Engineer: The target is a DsrE family protein from Methylocystis: MDRRGVFRGTLAAAAGWFGVARAVGEERAPMKVVYHLSDFDKADFVLHNMRVHYEHATGPTTLALVVHGPAVRAFHRDGSGVTQERFAGLSKRGVTPYICAVALRGHNMEEKDLTPGFQVVEAGTVRLAELQRDGYLYIRP

The starting antibody Fv is: VH: EVQLVESGGGLIQPGGSLRLSCAASGLTVGLYDMSWVRQAPGKGLEWVSVINILGKTQYADSVKGRFTISRDNSKNTLYLQMNSLRAEDTAVYYCARLLDIPASWGQGTLVTVSS VL: DIQMTQSPSSLSASVGDRVTITCQASQDVFMFLNWYQQKPGKAPKLLIYDASSLQTGVPSRFSGSGSGTDFTFTISSLQPEDIATYYCQQYKTDVYTFGQGTRLEIK

Here is the predicted structure of the unmutated complex.
Amino acid sequence: MDRRGVFRGTLAAAAGWFGVARAVGEERAPMKVVYHLSDFDKADFVLHNMRVHYEHATGPTTLALVVHGPAVRAFHRDGSGVTQERFAGLSKRGVTPYICAVALRGHNMEEKDLTPGFQVVEAGTVRLAELQRDGYLYIRP
Amino acid sequence: EVQLVESGGGLIQPGGSLRLSCAASGLTVGLYDMSWVRQAPGKGLEWVSVINILGKTQYADSVKGRFTISRDNSKNTLYLQMNSLRAEDTAVYYCARLLDIPASWGQGTLVTVSS
Amino acid sequence: DIQMTQSPSSLSASVGDRVTITCQASQDVFMFLNWYQQKPGKAPKLLIYDASSLQTGVPSRFSGSGSGTDFTFTISSLQPEDIATYYCQQYKTDVYTFGQGTRLEIK
Repeated sequence: MDRRGVFRGTLAAAAGWFGVARAVGEERAPMKVVYHLSDFDKADFVLHNMRVHYEHATGPTTLALVVHGPAVRAFHRDGSGVTQERFAGLSKRGVTPYICAVALRGHNMEEKDLTPGFQVVEAGTVRLAELQRDGYLYIRP
Repeated sequence: EVQLVESGGGLIQPGGSLRLSCAASGLTVGLYDMSWVRQAPGKGLEWVSVINILGKTQYADSVKGRFTISRDNSKNTLYLQMNSLRAEDTAVYYCARLLDIPASWGQGTLVTVSS
Repeated sequence: DIQMTQSPSSLSASVGDRVTITCQASQDVFMFLNWYQQKPGKAPKLLIYDASSLQTGVPSRFSGSGSGTDFTFTISSLQPEDIATYYCQQYKTDVYTFGQGTRLEIK
């Protein structure tokens, strides 16, 4: 081993480590996707679509959810248990869920009225734009 | 493997009370919507009640005010308290998970309400 | 509450026949629909979930289709062991509801 800078064992281990975590390189970076939910009646459909997305993903995948408009009512803690279980299941898989504060106020809701797990943001549309700037692909089912 | 085992059924007079239990293994009852479903002899399936992951409950109109669903997470057990029993409550009672797969059903426990 | 109307309430068919059972929801349930088979004295067995997805271990002669309010369950070639009562059930909401059932007999 040349002490001055050739450390093949370290590079091989690092390359092997990166090879095992092949999904991590810039060419293999996670696919990032934001799902936009604004329609109350589509809440369970969108949550189901996100579950299916994870089940069929062929590589590392990061999903985010932005809820705004009338759809905020779907996540009231006194609302549908079906929606609550679907949402909890996605949160356990690492979905980052955002909900619009402006929309909550427009529907007479506060953060305490929500099923647990949301990050409240001032404006859902602004968060959507920020995520897309950060390389998230946009899907609205 | 998910297993749901119901118990507590039997013969009771009208106006009486029974408590059904559903012991679960292979799933944690507090993490899922859990339901009771009943089937009168020769009849179809009738959903009775659900408890959701936040502890909120819903009931079929035919049992509201008389039946109470609950769970004990430390025992991983679902319950149905049945009060003011009527002849029309005679049925096999199933503990079930009815939301997404896998759907899980117990074997059922018979409740007979008659004089 | 979402009403589930199942048709027919009974039917009789010969071995090898194609059998079709329908289920109509009073409101849009998207694809959130299960089909069950129940034999006398037994708990219901899930055959089809999400309207069209075949449960593991269920023979491929069973299938489901539809979305929204109109759903169809099909047995492509009826077998003697398919004698049972069949139920649809929606899970769009946490007030779950079943169709009234279809009793299937062999001629």

Where do they meet?

Analyst: All structures and effects on binding here are model predictions, with nothing measured. The site covers a helical face from target Asp41 to Arg51, a loop and helix from Arg77 to Lys92, and Thr115 and Pro116. Numbering is sequential along each chain. Antibody residues are marked heavy or light; unmarked ones are the target's.

Engineer: What does heavy L54T do in round one?

Analyst: Heavy Leu54, in CDR-H2, rests against target Arg77, Gln84 and Pro116. The mutation scores below the start, which remains the working design. No reliable pose emerges; threonine may be too short for this patch.

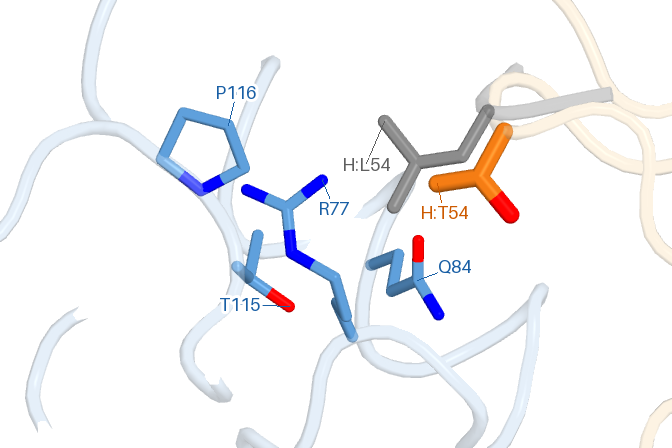
Heavy L54T near target Arg77, Gln84 and Pro116, with the old side chain gray, the new one orange and target residues blue. Dashes in these pictures mark polar contacts in a single prediction; the text follows the consensus of the predictions, so the two can differ.

Engineer: And light Y96Q?

Analyst: Light Tyr96, in CDR-L3, lies against target Val82. Glutamine scores far below the working design, with no dependable pose. A flexible polar side chain probably covers valine less well than a ring.

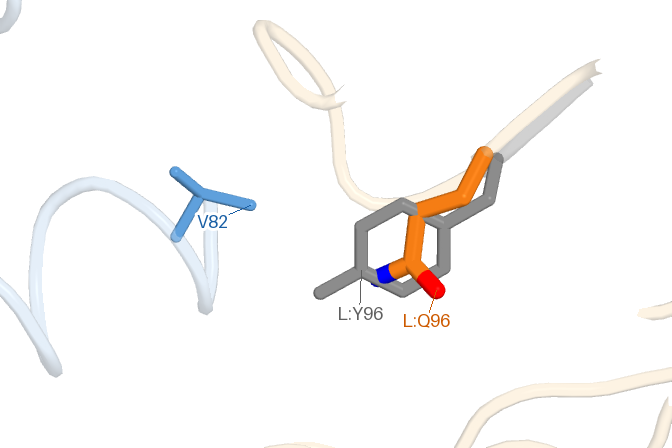
Light Y96Q beside target Val82.

Engineer: What about heavy D100Y + light D94N?

Analyst: Heavy Asp100, in CDR-H3, forms a salt bridge with target Arg51. Light Asp94 touches Ser80 and hydrogen-bonds to the Gly81 backbone. The pair scores far below the working design and cannot be placed confidently. Losing either charge could be responsible.

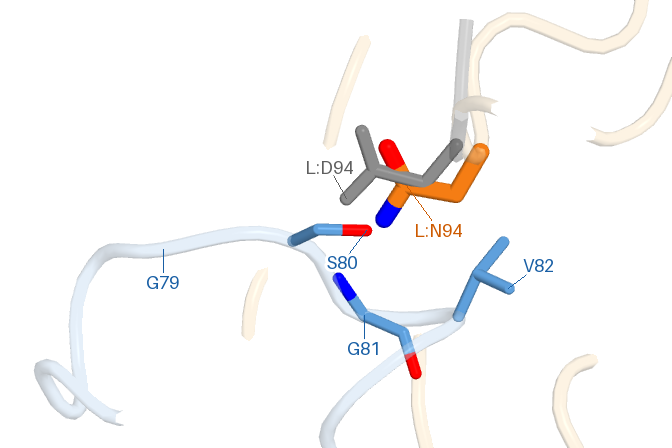
Light D94N, overlaid on the earlier pose, near target Ser80 and Gly81.

Engineer: How does light F32V fare?

Analyst: Light Phe32, in CDR-L1, contacts target Asp44, Phe45, His48 and Arg86. With valine, the design scores far below the start and its pose is uncertain. A small side chain presumably cannot span both helices.

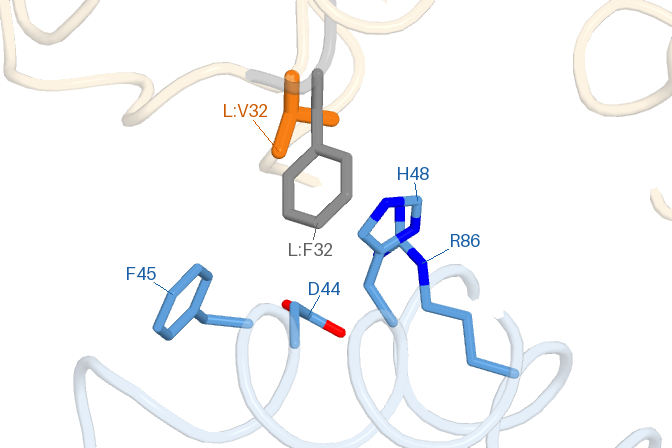
Light F32V, overlaid on the earlier pose, among target Asp44, Phe45, His48 and Arg86.

Engineer: And heavy D33N + light F30Y?

Analyst: Heavy Asp33, in CDR-H1, touches target Gly81 and makes a backbone hydrogen bond to Glu85, placing two negative charges close together. Light Phe30 touches Asp41, Lys42 and Phe45. This pair scores far above the start and becomes the working design.

Heavy Asn33, light Tyr30 and light Asp94 gain hydrogen bonds to the backbones of Gly81, Asp41 and Val82, respectively. Relieved repulsion and added bonds probably help, though the mutations' shares cannot be separated.

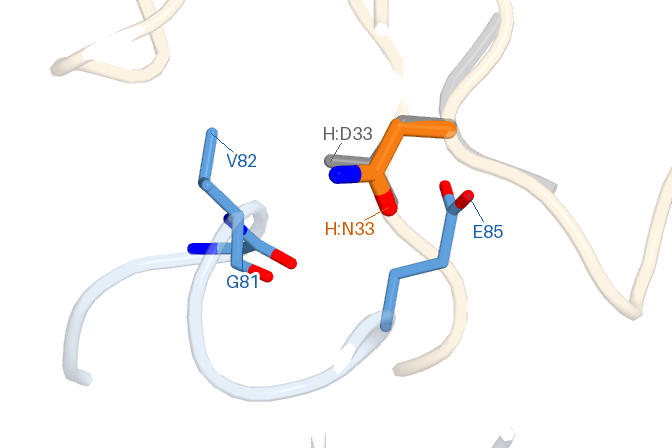
Heavy D33N near target Gly81, Val82 and Glu85.

Engineer: What does heavy I53L change?

Analyst: Heavy Ile53 leans on target Gln84 and Glu85. Leucine scores below the working design. It touches the same residues, so the contacts leave the drop unexplained.

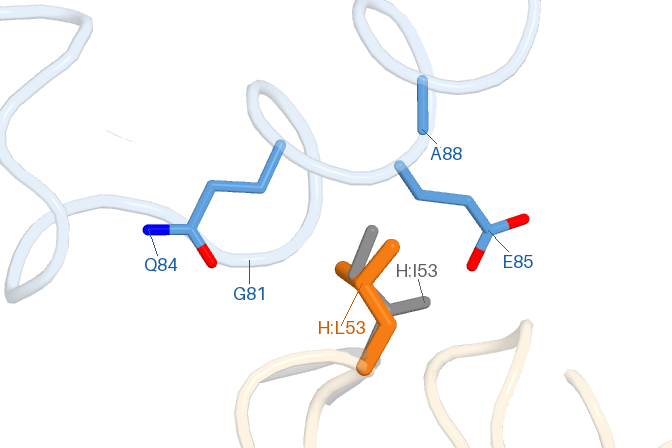
Heavy I53L beside target Gln84 and Glu85.

Engineer: And light D50E?

Analyst: Light Asp50, in CDR-L2, touches target His48 and pairs with Arg51. The variant scores below the working design. Glutamate hydrogen-bonds to His48 but loses the salt bridge, while light Tyr30 slips off Phe45 and light Met31 off His48. The extra length seems to misplace the charge.

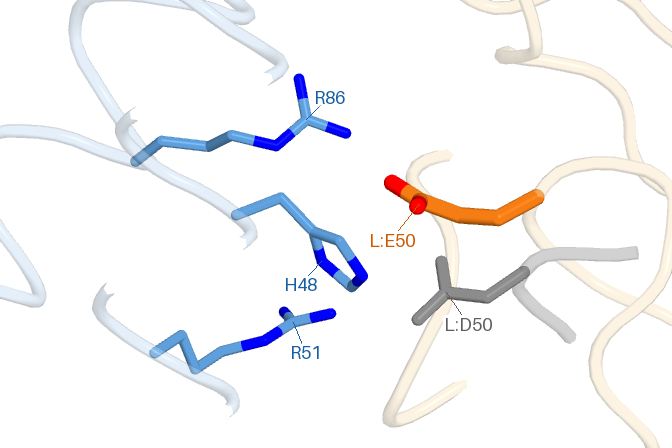
Light D50E near target His48 and Arg51.

Engineer: What happens with heavy L54R + light K92L?

Analyst: Heavy Leu54 covers target Arg77, Gln84 and Pro116, while light Lys92 only grazes Asp44 and Val82. Together the mutations score below the working design. Heavy Arg54 hydrogen-bonds to Gln84 and the Arg77 backbone, but sits near Arg77's positive charge. Heavy Asn52 loses its Gln84 bond, and heavy Asp100 trades Arg51 for Arg86. Repulsion or rearrangement may offset the new bonds.

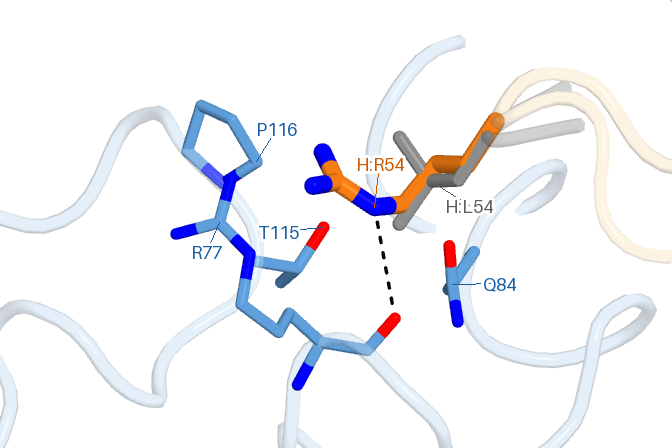
Heavy L54R near target Arg77, Gln84 and Pro116.

Engineer: And heavy L54R + light M31P?

Analyst: Heavy Leu54 starts on that same patch, and light Met31 lies against target Phe45 and His48. This round scores about level with the working design, which stays. Proline keeps both contacts, arginine again bonds to the Arg77 backbone, and light Tyr30 loses Asp41 and Phe45. Heavy Asp100 adds Arg86 without giving up Arg51, which may compensate.

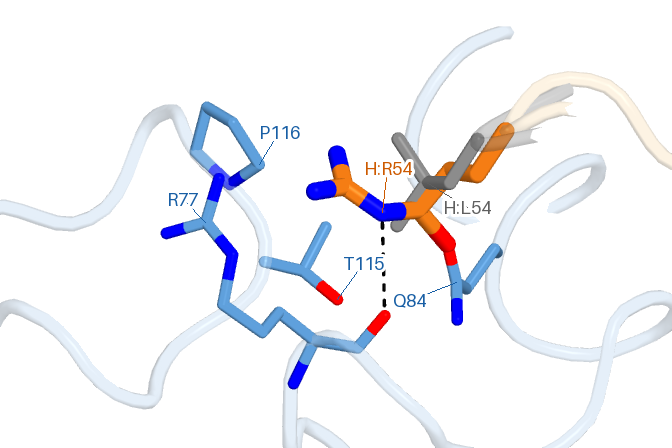
Heavy L54R beside target Arg77, Gln84 and Thr115.

Engineer: How about heavy N52T + light Y96F?

Analyst: Heavy Asn52 touches target Gly81 and hydrogen-bonds to Gln84; light Tyr96 covers Val82. The pair scores above the working design and replaces it. Heavy Thr52 keeps only the Gly81 contact, light Phe96 keeps Val82, and heavy Asn33 gains a hydrogen bond to Glu85. Given light Y96Q, the ring seems to matter more than its hydroxyl, but either mutation could drive the gain.

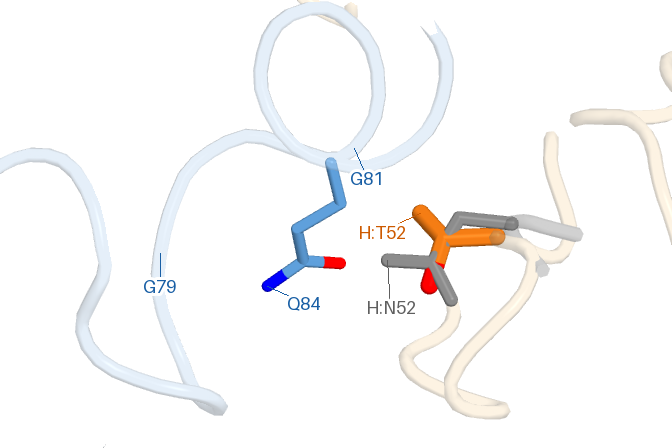
Heavy N52T near target Gly79, Gly81 and Gln84.

Engineer: What comes of heavy I101L + light D50L?

Analyst: Heavy Ile101 just brushes target Arg51, while light Asp50 pairs with it and touches His48. The result scores far below the working design, without a trustworthy pose. Removing the acid is the likelier cause, though it is not isolated.

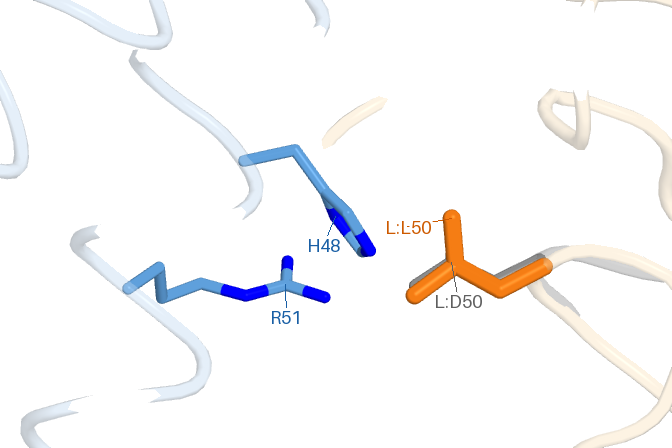
Light D50L, overlaid on the earlier pose, near target His48 and Arg51.

Engineer: And heavy L31D?

Analyst: Heavy Leu31, in CDR-H1, hardly reaches target Glu85. Aspartate scores above the working design and is carried forward. It forms a salt bridge with Lys92, apparently turning an underused position into a charge partner.

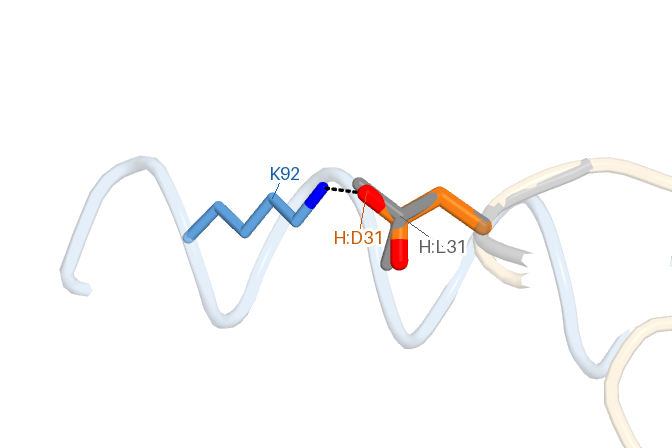
Heavy L31D beside target Lys92.

Engineer: What about heavy L99I + light Y91W?

Analyst: Heavy Leu99, in CDR-H3, sits against target Val82 and Glu85; light Tyr91 skims Val82 and Arg86. The combination scores below the working design. Tryptophan makes fuller contact with both, but heavy Ile99 loses Glu85 and light Asp94 no longer packs against Gly81. Added bulk or altered branching may disturb the fit.

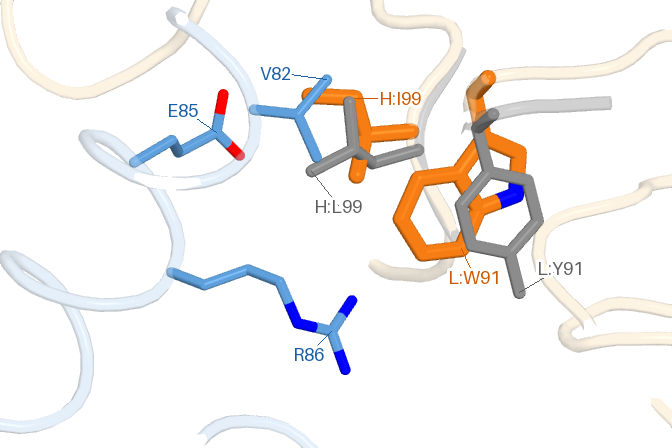
Heavy L99I + light Y91W around target Val82, Glu85 and Arg86.

Engineer: And heavy Y32Q + heavy L54F?

Analyst: Heavy Tyr32 rests on target Glu85, and heavy Leu54 now touches Arg77, Gln84, Thr115 and Pro116. These score below the working design. Phenylalanine keeps those partners, whereas glutamine scarcely meets Glu85. That lost packing may be the cost, though phenylalanine could also fit less well.

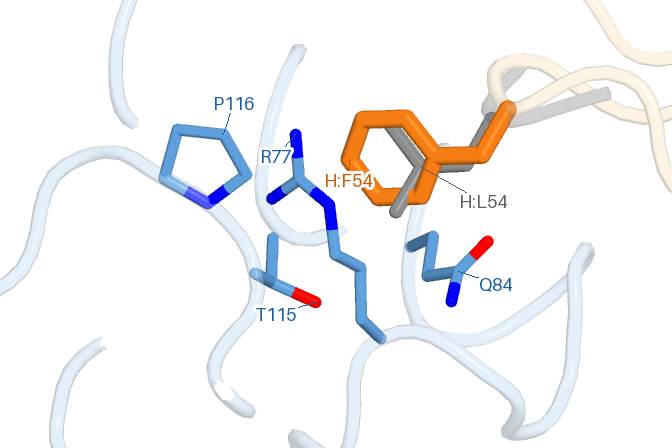
Heavy L54F among target Arg77, Gln84, Thr115 and Pro116.

Engineer: How does heavy D100N + light D50N do?

Analyst: Both aspartates form salt bridges with target Arg51, and light Asp50 also touches His48. The neutral pair scores below the working design. Both bridges disappear, and a new backbone hydrogen bond from heavy Ile101 to Arg51 apparently cannot replace them. Since asparagine keeps the size, this points to charge.

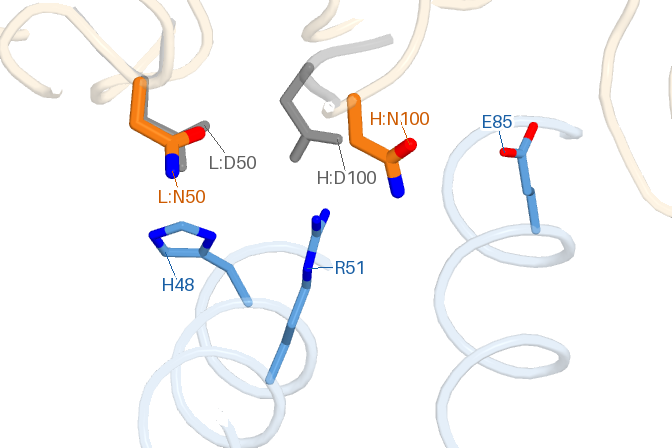
Light D50N + heavy D100N near target His48 and Arg51.

Engineer: And light Y91S?

Analyst: Light Tyr91, in CDR-L3, makes only glancing contact with target Val82 and Arg86. Serine scores roughly even with the working design and is not adopted. It makes a backbone hydrogen bond to Arg86, which heavy Leu99 now touches too. The ring seems dispensable here.

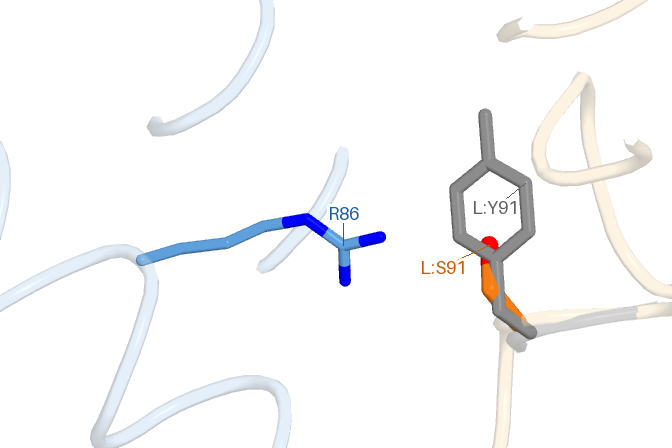
Light Y91S beside target Arg86.

Engineer: What about heavy N33H + light F32Y?

Analyst: Heavy Asn33 hydrogen-bonds to target Glu85 and the Gly81 backbone; light Phe32 contacts Asp44, His48 and Arg86. The pair scores far below the working design. Of those bonds, histidine keeps only the backbone one to Glu85. Light Tyr32 bonds to the Asp44 backbone but leaves His48, and light Tyr30 loses its Asp41 bond. Either disruption could explain the fall.

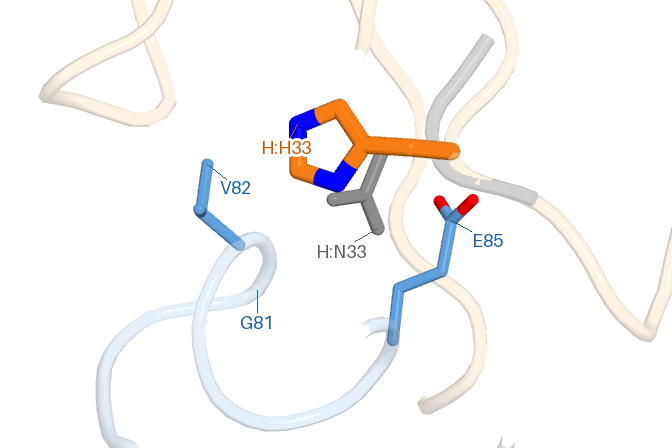
Heavy N33H near target Gly81, Val82 and Glu85.

Engineer: Which design is best overall?

Analyst: The one carrying heavy L31D + D33N + N52T and light F30Y + Y96F. It scores far above the start, with a confidently predicted interface: VH: EVQLVESGGGLIQPGGSLRLSCAASGLTVGDYNMSWVRQAPGKGLEWVSVITILGKTQYADSVKGRFTISRDNSKNTLYLQMNSLRAEDTAVYYCARLLDIPASWGQGTLVTVSS VL: DIQMTQSPSSLSASVGDRVTITCQASQDVYMFLNWYQQKPGKAPKLLIYDASSLQTGVPSRFSGSGSGTDFTFTISSLQPEDIATYYCQQYKTDVFTFGQGTRLEIK

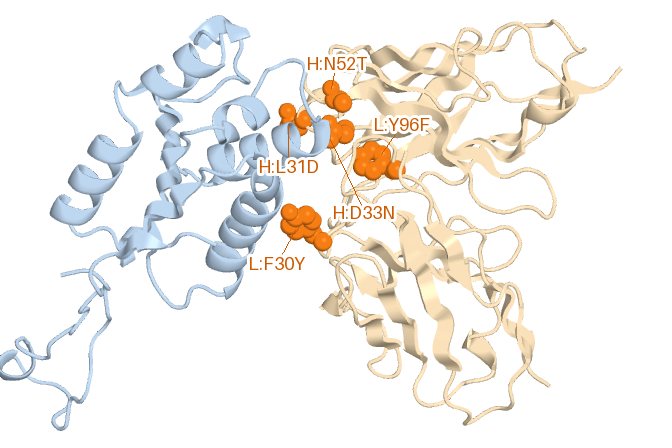
The final complex, with the target pale blue, the binder pale orange and side chains that differ from the start as orange spheres.

Engineer: So what does this target want?

Analyst: The predictions favor short acids facing its positive charges: aspartates at heavy 100 and light 50 for Arg51, and at heavy 31 for Lys92. Beside Glu85, they favor neutral, hydrogen-bonding heavy Asn33, with heavy Arg97 supplying the salt bridge. Light Tyr30 and light Asp94 bond to the target's backbone.

For packing, they favor phenylalanine at light 32 across the helices and at light 96 over Val82, leucine at heavy 54 and 99, and isoleucine at heavy 53.

They argue against replacing those rings with small or flexible polar side chains, neutralizing the acids around Arg51, or lengthening light Asp50. More tentatively, since the evidence comes from paired mutations, they disfavor an acid or histidine at heavy 33.